# Nanobody variants against an R3H domain-containing protein

How does a binder grip a surface where charged and greasy side chains sit side by side? This largely helical site, on an R3H domain-containing protein from Acidobacteriota, posed that problem: covering nonpolar atoms is favorable, but stripping water from nearby charges is costly. Every structure and binding effect described here came from computation, not experiment.

Target sequence: MSNAKKYTVEAYGPRIEQFLGDLVAKAGLELGFTVTPGVSLHPEIENPELMVKFTGKDIDMLLENRAELMLALEHLTLELLRVPSEEHSLVCFDANDYRLLRMEELRLSALAAAERVKKTGEPFRFSPMTSRERRIVHMALRGETELTSESFGTGPTRQVVIYLAGQPKPNIPLLPAPPPRRPFGAPPTERSRDERGDRDRRDRGPRRGPRPRRDE

Starting nanobody: EVQLVESGGGLVQAGGSLRLFCAASGFFFSLFNMAWLRQAPGKRREWVADISIDGSTNYADSVKDRFTISRDNAKNTVSLQMNSLKPEDTAIYFCARQLFLNIPLTDSNLWLLAYWGQGTQVTVSS

Folding the sequences together gives this model.
Amino acid sequence: MSNAKKYTVEAYGPRIEQFLGDLVAKAGLELGFTVTPGVSLHPEIENPELMVKFTGKDIDMLLENRAELMLALEHLTLELLRVPSEEHSLVCFDANDYRLLRMEELRLSALAAAERVKKTGEPFRFSPMTSRERRIVHMALRGETELTSESFGTGPTRQVVIYLAGQPKPNIPLLPAPPPRRPFGAPPTERSRDERGDRDRRDRGPRRGPRPRRDE
Amino acid sequence: EVQLVESGGGLVQAGGSLRLFCAASGFFFSLFNMAWLRQAPGKRREWVADISIDGSTNYADSVKDRFTISRDNAKNTVSLQMNSLKPEDTAIYFCARQLFLNIPLTDSNLWLLAYWGQGTQVTVSS
């Protein structure tokens, strides 16, 4: 297959560094990053040509909520660089080996779900997840001849369901809208006001940042 | 759908006790380490305690010997028994599921907690 990579440090590094550096600085985030050639450790999942790796004090904010902020920065950067959506997996953001750790978590969950479905016969439905994450689940199950794994739904509601091979497709109800995201460090909602301390003490400092959608 | 719902918070006088509960659903609870975090007003979120799938427990120094984390895999619940409460324990307490089993939690790696709940307020008056 072609060795000519489209997304090289030479071609895209300066643009990524300028845009992302400016964005990180304007947001007041204590983050550094480097743009390097991609390494394809798991080619069945992804073959990145370019990697952006973060370091710094605010990595916790970047990776919380299943890396919501990091993935948002990734998407925004790729959109502004006009990377076609089908090529987004060729340019990957990472920090602290999050991508590997998330892959291991999903692999474990998939294998456990497979055993449960084989023993009980009941379908198992994962929370909605990204296309990379769904691919990880499907690949973890590729040797399971007794099971079928399929993705159902669209966009942010798309989720993997596993069930016994040869059974009718399960009836998958539409996933309800996810609950409102809770900002990083924000006080609880109005419903918990009676339990809440003084939410406007030091509220000017609630840590802001994306949170994982619990329904994803 | 992964859900973690905390309860049991409230107002208590110093020296008192509370028991927090976390109801978990949407995943195979017995396969994941679970944790409690807390965040006081104007402070960073901090790790309080965690419990592994084999029942092993770890505690932050500030709560050791006063708090006890436990899990009930049959009911998909995590509990935090909080005794000898101090005003500095005042915070919103969050239940969380750990991203990967084999990395010890600290205040600097809380990103390992991929899912966590809405939180429950604990207020300790002096």

Residues are numbered sequentially along each chain, not by an antibody scheme. Each variant was built from, and compared with, the incumbent, meaning the best nanobody so far. The starting design could not be placed reliably on the target.

## 1. Positions 32 and 114

Mutating phenylalanine 32 to asparagine in CDR1 and alanine 114 to leucine in CDR3 reduced predicted binding. One loop lost an aromatic ring while the other gained nonpolar bulk. Neither design had a dependable pose, and the two effects could not be separated.

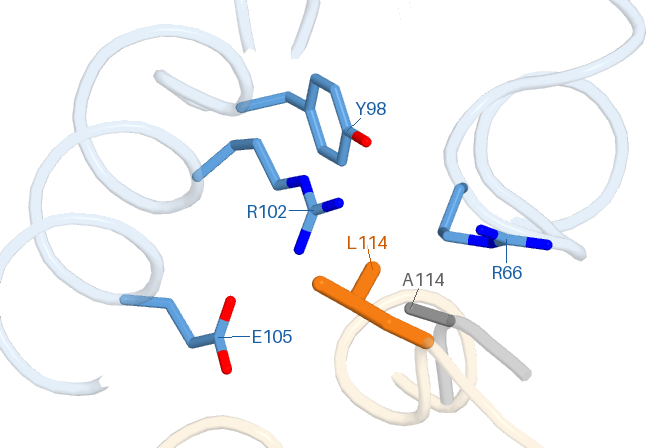
Alanine 114 (gray) to leucine (orange), with target Arg66, Tyr98, Arg102 and Glu105 in blue. These views use one predicted model apiece and draw its polar contacts as dashes; the text follows the consensus of the predictions, so the two can differ.

## 2. Position 28

Phenylalanine 28 to tryptophan, in CDR1, ranked lower. The mutation enlarged the ring system, but the binding geometry remained too uncertain for contacts to explain the result.

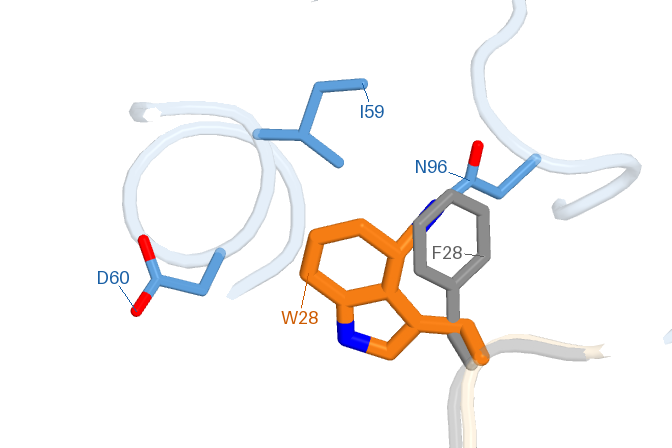
Phenylalanine 28 to tryptophan near target Ile59, Asp60 and Asn96, with the old binder laid onto the new pose.

## 3. Position 115

With tyrosine 115 to histidine in CDR3, predicted binding was reduced. Histidine offers less aromatic surface, though without a trustworthy complex no particular contact could be blamed.

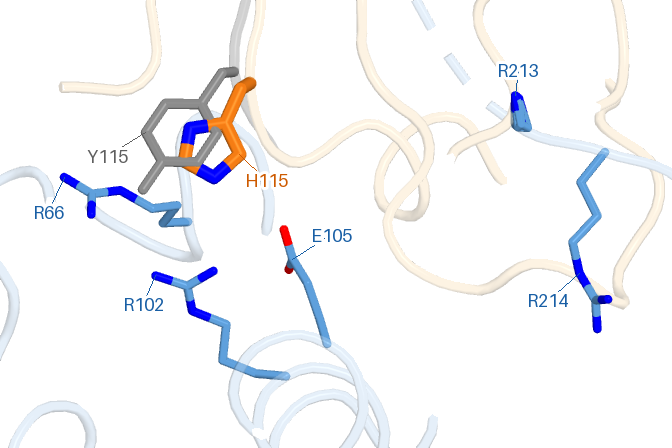
Tyrosine 115 to histidine, with target Arg66, Arg102 and Glu105.

## 4. Position 28

Phenylalanine 28 to tyrosine ranked lower. The only addition was a hydroxyl, and the nanobody's placement stayed unresolved, leaving the cause open.

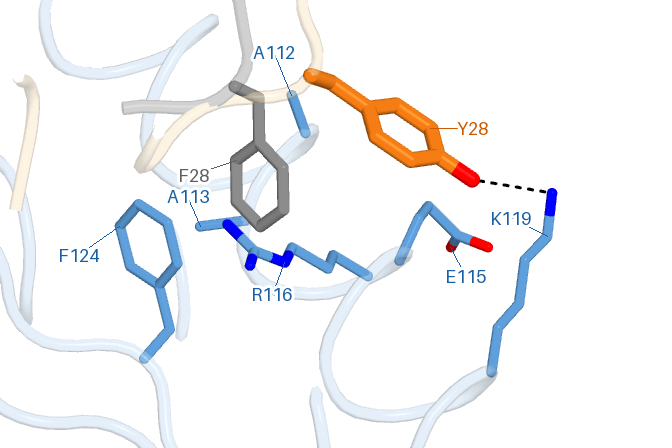
Phenylalanine 28 to tyrosine beside target Ala112, Ala113, Arg116 and Phe124.

## 5. Positions 28 and 100

Combining phenylalanine 28 to arginine with phenylalanine 100 to tyrosine, in CDR3, reduced predicted binding. Both mutations made hydrophobic positions more polar, but no reliable pose showed which mattered. The starting design remained the incumbent.

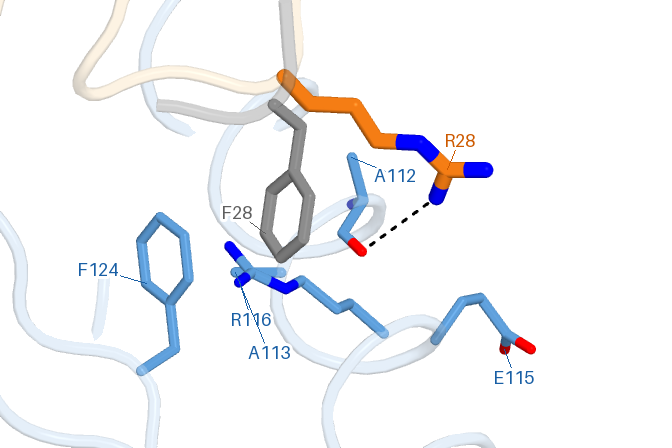
Phenylalanine 28 to arginine, with target Ala112, Glu115, Arg116 and Phe124.

## 6. Positions 28 and 114

The variant carrying phenylalanine 28 to isoleucine and alanine 114 to aspartate ranked far higher and became the incumbent. A well-defined complex now appeared. Binder Ile28 nestled against target Ala112, Ala113, Arg116 and Phe124, while binder Asp114 lay against target Arg66 and formed a backbone hydrogen bond with it.

A compact, branched hydrocarbon plausibly suited the patch formed by the alanines, the aromatic ring and the arginine's aliphatic stem. Aspartate, for its part, brought negative charge near a positive residue. Because the mutations arrived together, neither could take sole credit.

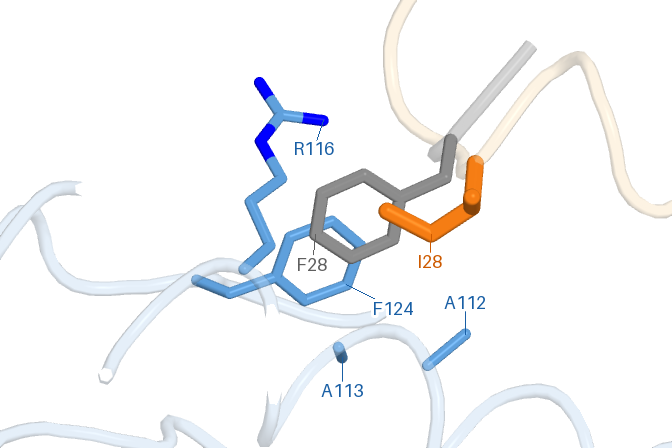
Phenylalanine 28 to isoleucine among target Ala112, Ala113, Arg116 and Phe124.

## 7. Position 99

Leucine 99 to methionine, in CDR3, improved predicted binding and was carried forward. Leucine had touched target Tyr98 and Glu105, whereas methionine, in a shifted pose, kept only Tyr98. Its flexible, sulfur-containing chain may have fitted the aromatic ring better while crowding the glutamate less.

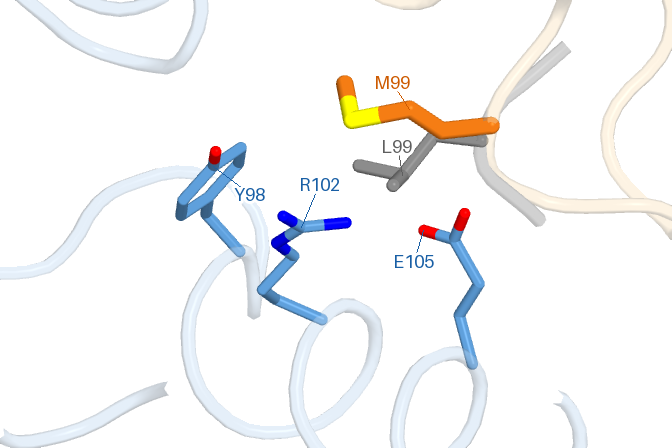
Leucine 99 to methionine, with target Tyr98, Arg102 and Glu105.

## 8. Position 101

Changing leucine 101 to isoleucine in CDR3 gave a variant that ranked higher and took over as incumbent. Neither side chain made a persistent target contact. However, the pose moved and binder Trp111 gained contact with target Glu64. The effect was probably indirect, perhaps because branching nearer the backbone altered the loop's preferred shape.

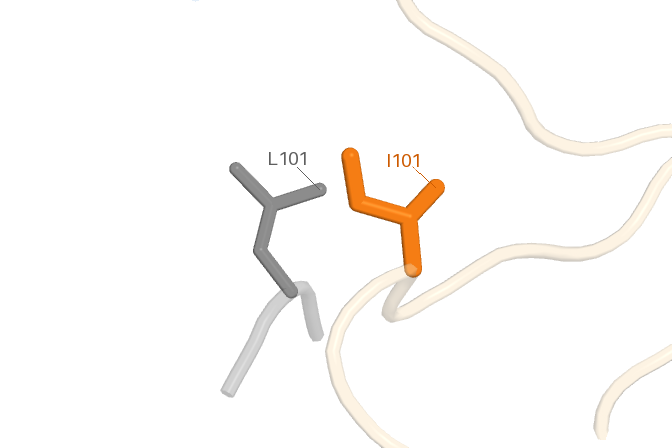
Leucine 101 to isoleucine, with no target residue close enough to draw.

## 9. Positions 26 and 28

Glycine 26 to phenylalanine together with isoleucine 28 to tryptophan sharply reduced predicted binding. In the incumbent, Gly26 had grazed target Phe124 and Arg125, and Ile28 had occupied the alanine patch. With both bulky rings in CDR1, no credible pose remained. Crowding or the loss of glycine's backbone freedom could have been responsible.

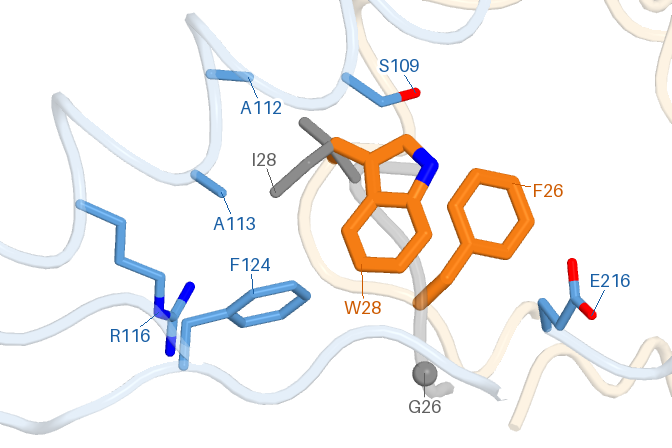
Glycine 26 to phenylalanine and isoleucine 28 to tryptophan, with target Ser109, Ala112, Ala113, Arg116 and Phe124.

## 10. Position 32

Phenylalanine 32 to tyrosine left predicted binding essentially unchanged, so the incumbent stayed. The pose shifted, the ring still rested on target Glu105, and the tyrosine added hydrogen bonds to target Glu105 and Ser109. Those bonds may only have repaid the cost of taking the polar groups out of water.

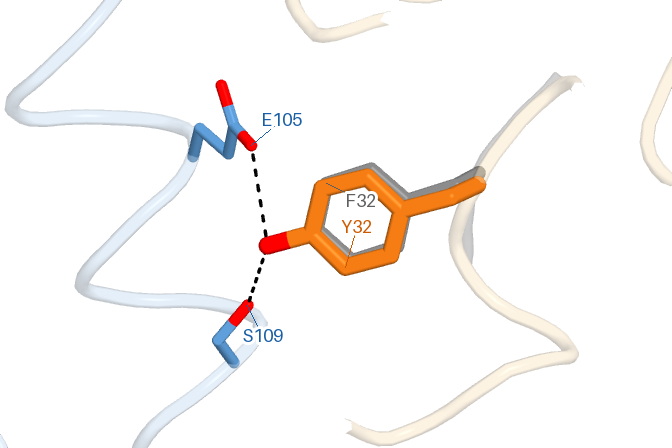
Phenylalanine 32 to tyrosine beside target Glu105 and Ser109.

## 11. Position 115

Tyrosine 115 to glutamine ranked far lower. Tyrosine had lain against target Arg66, which glutamine only brushed. As the pose shifted, binder Met99 moved from target Tyr98 to Glu105, and binder Phe100 lost its backbone hydrogen bond to that glutamate.

Binder Arg97 also drew away from the like-charged target Arg102, but any relief was evidently insufficient. A broad aromatic face seemed to suit target Arg66, consistent with the earlier histidine result.

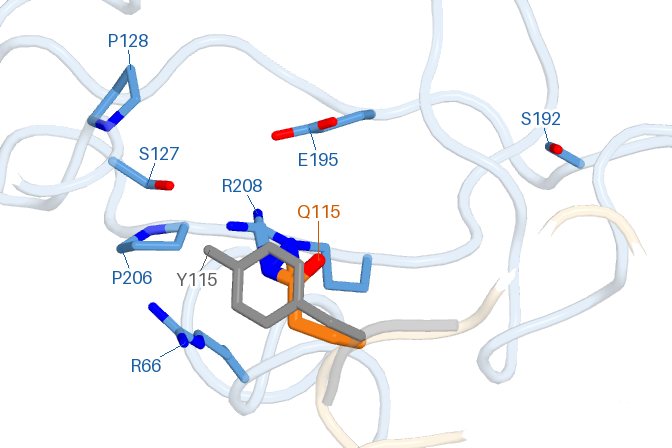
Tyrosine 115 to glutamine, with target Arg66, Ser127 and Pro128.

## 12. Position 103

Mutating isoleucine 103 to proline in CDR3 greatly reduced predicted binding. Isoleucine had only skimmed target Leu101, and proline held no lasting contact. The pose moved, and the backbone hydrogen bond between binder Phe100 and target Glu105 disappeared. Proline restricts the backbone and lacks an amide hydrogen, so it may have distorted the loop.

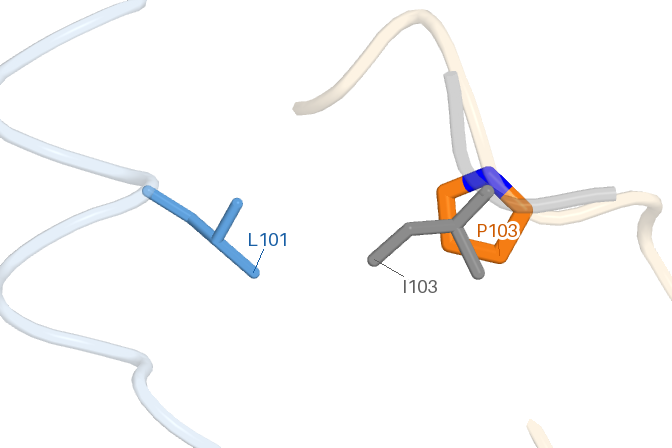
Isoleucine 103 to proline near target Leu101.

## 13. Position 28

The variant with isoleucine 28 to tyrosine ranked much lower. Tyrosine retained target Ala113, Arg116 and Phe124 but lost Ala112. In the shifted pose, binder Phe32 left target Glu105, and binder Met99 and Phe100 both left target Tyr98.

New contacts from binder Met99, Phe100 and Ile101 to target Glu105, Leu108 and Leu101, respectively, did not compensate. This single mutation suggested that the alanine patch accommodated large rings poorly, in line with the earlier tyrosine and tryptophan variants.

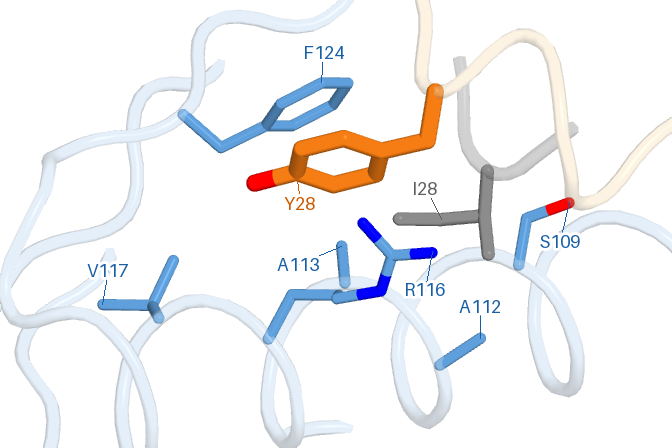
Isoleucine 28 to tyrosine among target Ala112, Ala113, Arg116 and Phe124.

## 14. Position 31

After the mutation of leucine 31 to phenylalanine in CDR1, predicted binding was strongly reduced. Leucine had fitted against target Ser109 and Ala112. Phenylalanine found no stable partner, and the nanobody adopted a different pose. Such small target residues let a binder approach the helix closely, which may have left no room for a rigid ring.

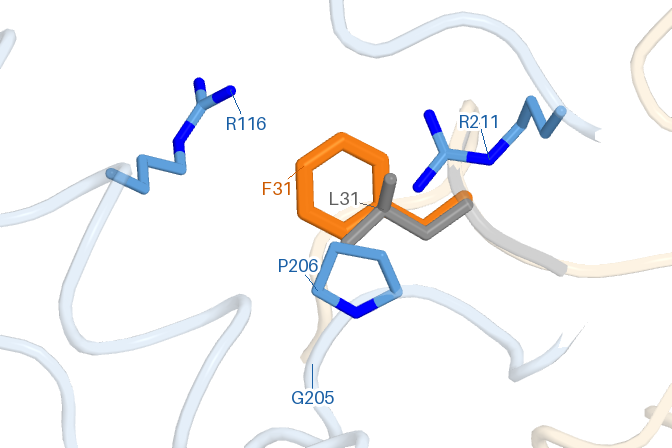
Leucine 31 to phenylalanine near target Arg116, Gly205, Pro206 and Arg211, with the old binder laid onto the new pose.

## 15. Positions 32 and 100

Phenylalanine 32 to leucine plus phenylalanine 100 to tryptophan ranked far lower. Binder Phe32 had contacted target Glu105, but leucine engaged nothing consistently. Binder Phe100 had sat among target Tyr98, Leu101, Arg102 and Glu105, with a backbone hydrogen bond to the last.

In a different pose, tryptophan lay farther along the helix, on target Leu108, Ser109 and Ala112. It may have outgrown the original niche, although the missing ring at position 32 could equally have mattered.

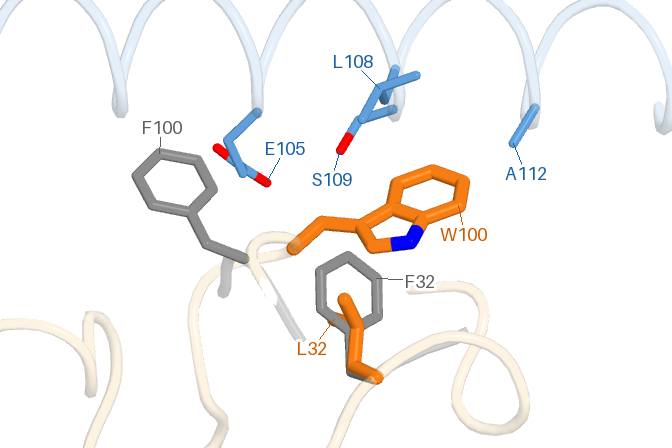
Phenylalanine 32 to leucine and phenylalanine 100 to tryptophan near target Glu105, Leu108, Ser109 and Ala112, with the old binder laid onto the new pose.

## 16. Position 111

Tryptophan 111 to phenylalanine, in CDR3, reduced predicted binding by a wide margin. Both rings touched target Asp60, Leu63 and Glu64, so the contacts alone did not explain the drop. The pose did shift, and the larger indole may have covered this surface more fully or supported the loop better.

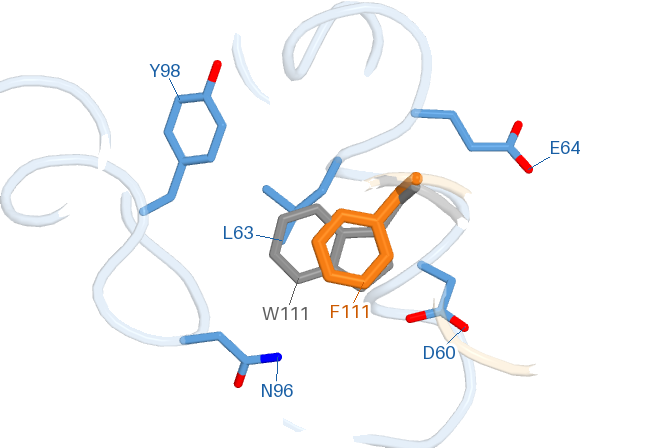
Tryptophan 111 to phenylalanine, with target Asp60, Leu63 and Glu64.

## What this target wants from a binder

The best design was variant 8, which ranked far higher than the start. It carried phenylalanine 28 to isoleucine, leucine 99 to methionine, leucine 101 to isoleucine and alanine 114 to aspartate.

Final sequence: EVQLVESGGGLVQAGGSLRLFCAASGFIFSLFNMAWLRQAPGKRREWVADISIDGSTNYADSVKDRFTISRDNAKNTVSLQMNSLKPEDTAIYFCARQMFINIPLTDSNLWLLDYWGQGTQVTVSS

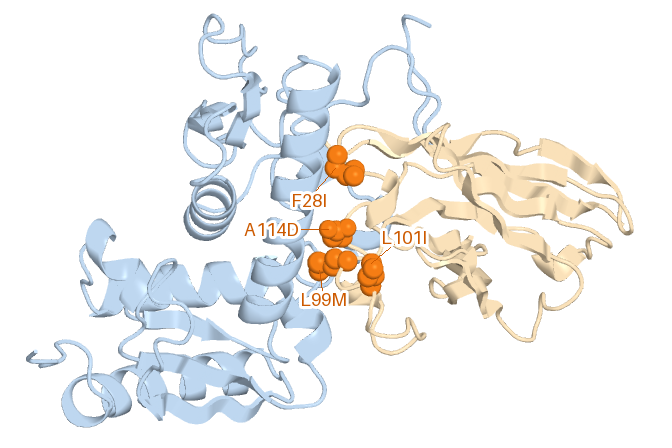
The final complex, with the target pale blue, the binder pale orange and the side chains that differ from the start as orange spheres.

In CDR1, the predictions favored aliphatic side chains against small helix residues: Ile28 on the patch around target Ala112 and Ala113, and Leu31 on target Ser109 and Ala112. Position 32 accepted phenylalanine or tyrosine over target Glu105.

In CDR3, they favored aromatic faces, with Phe100 on the target helix from Tyr98 to Glu105, Trp111 over target Asp60, Leu63 and Glu64, and Tyr115 against target Arg66. Flexible Met99 was preferred beside target Tyr98, and branched Ile101 apparently helped indirectly.

Backbone hydrogen bonds linked binder Phe100, Asp114 and framework Val2 to target Glu105, Arg66 and Ser127, respectively. The confidently modelled interface still held possible repulsions, with binder Arg97 near target Arg102 and binder Asp114 near target Glu105.

The predictions argued against large rings at binder positions 28 and 31, smaller side chains at 111 and 115, and proline at 103. Overall, they rewarded a well-matched shape more than extra bulk or added hydrogen bonds.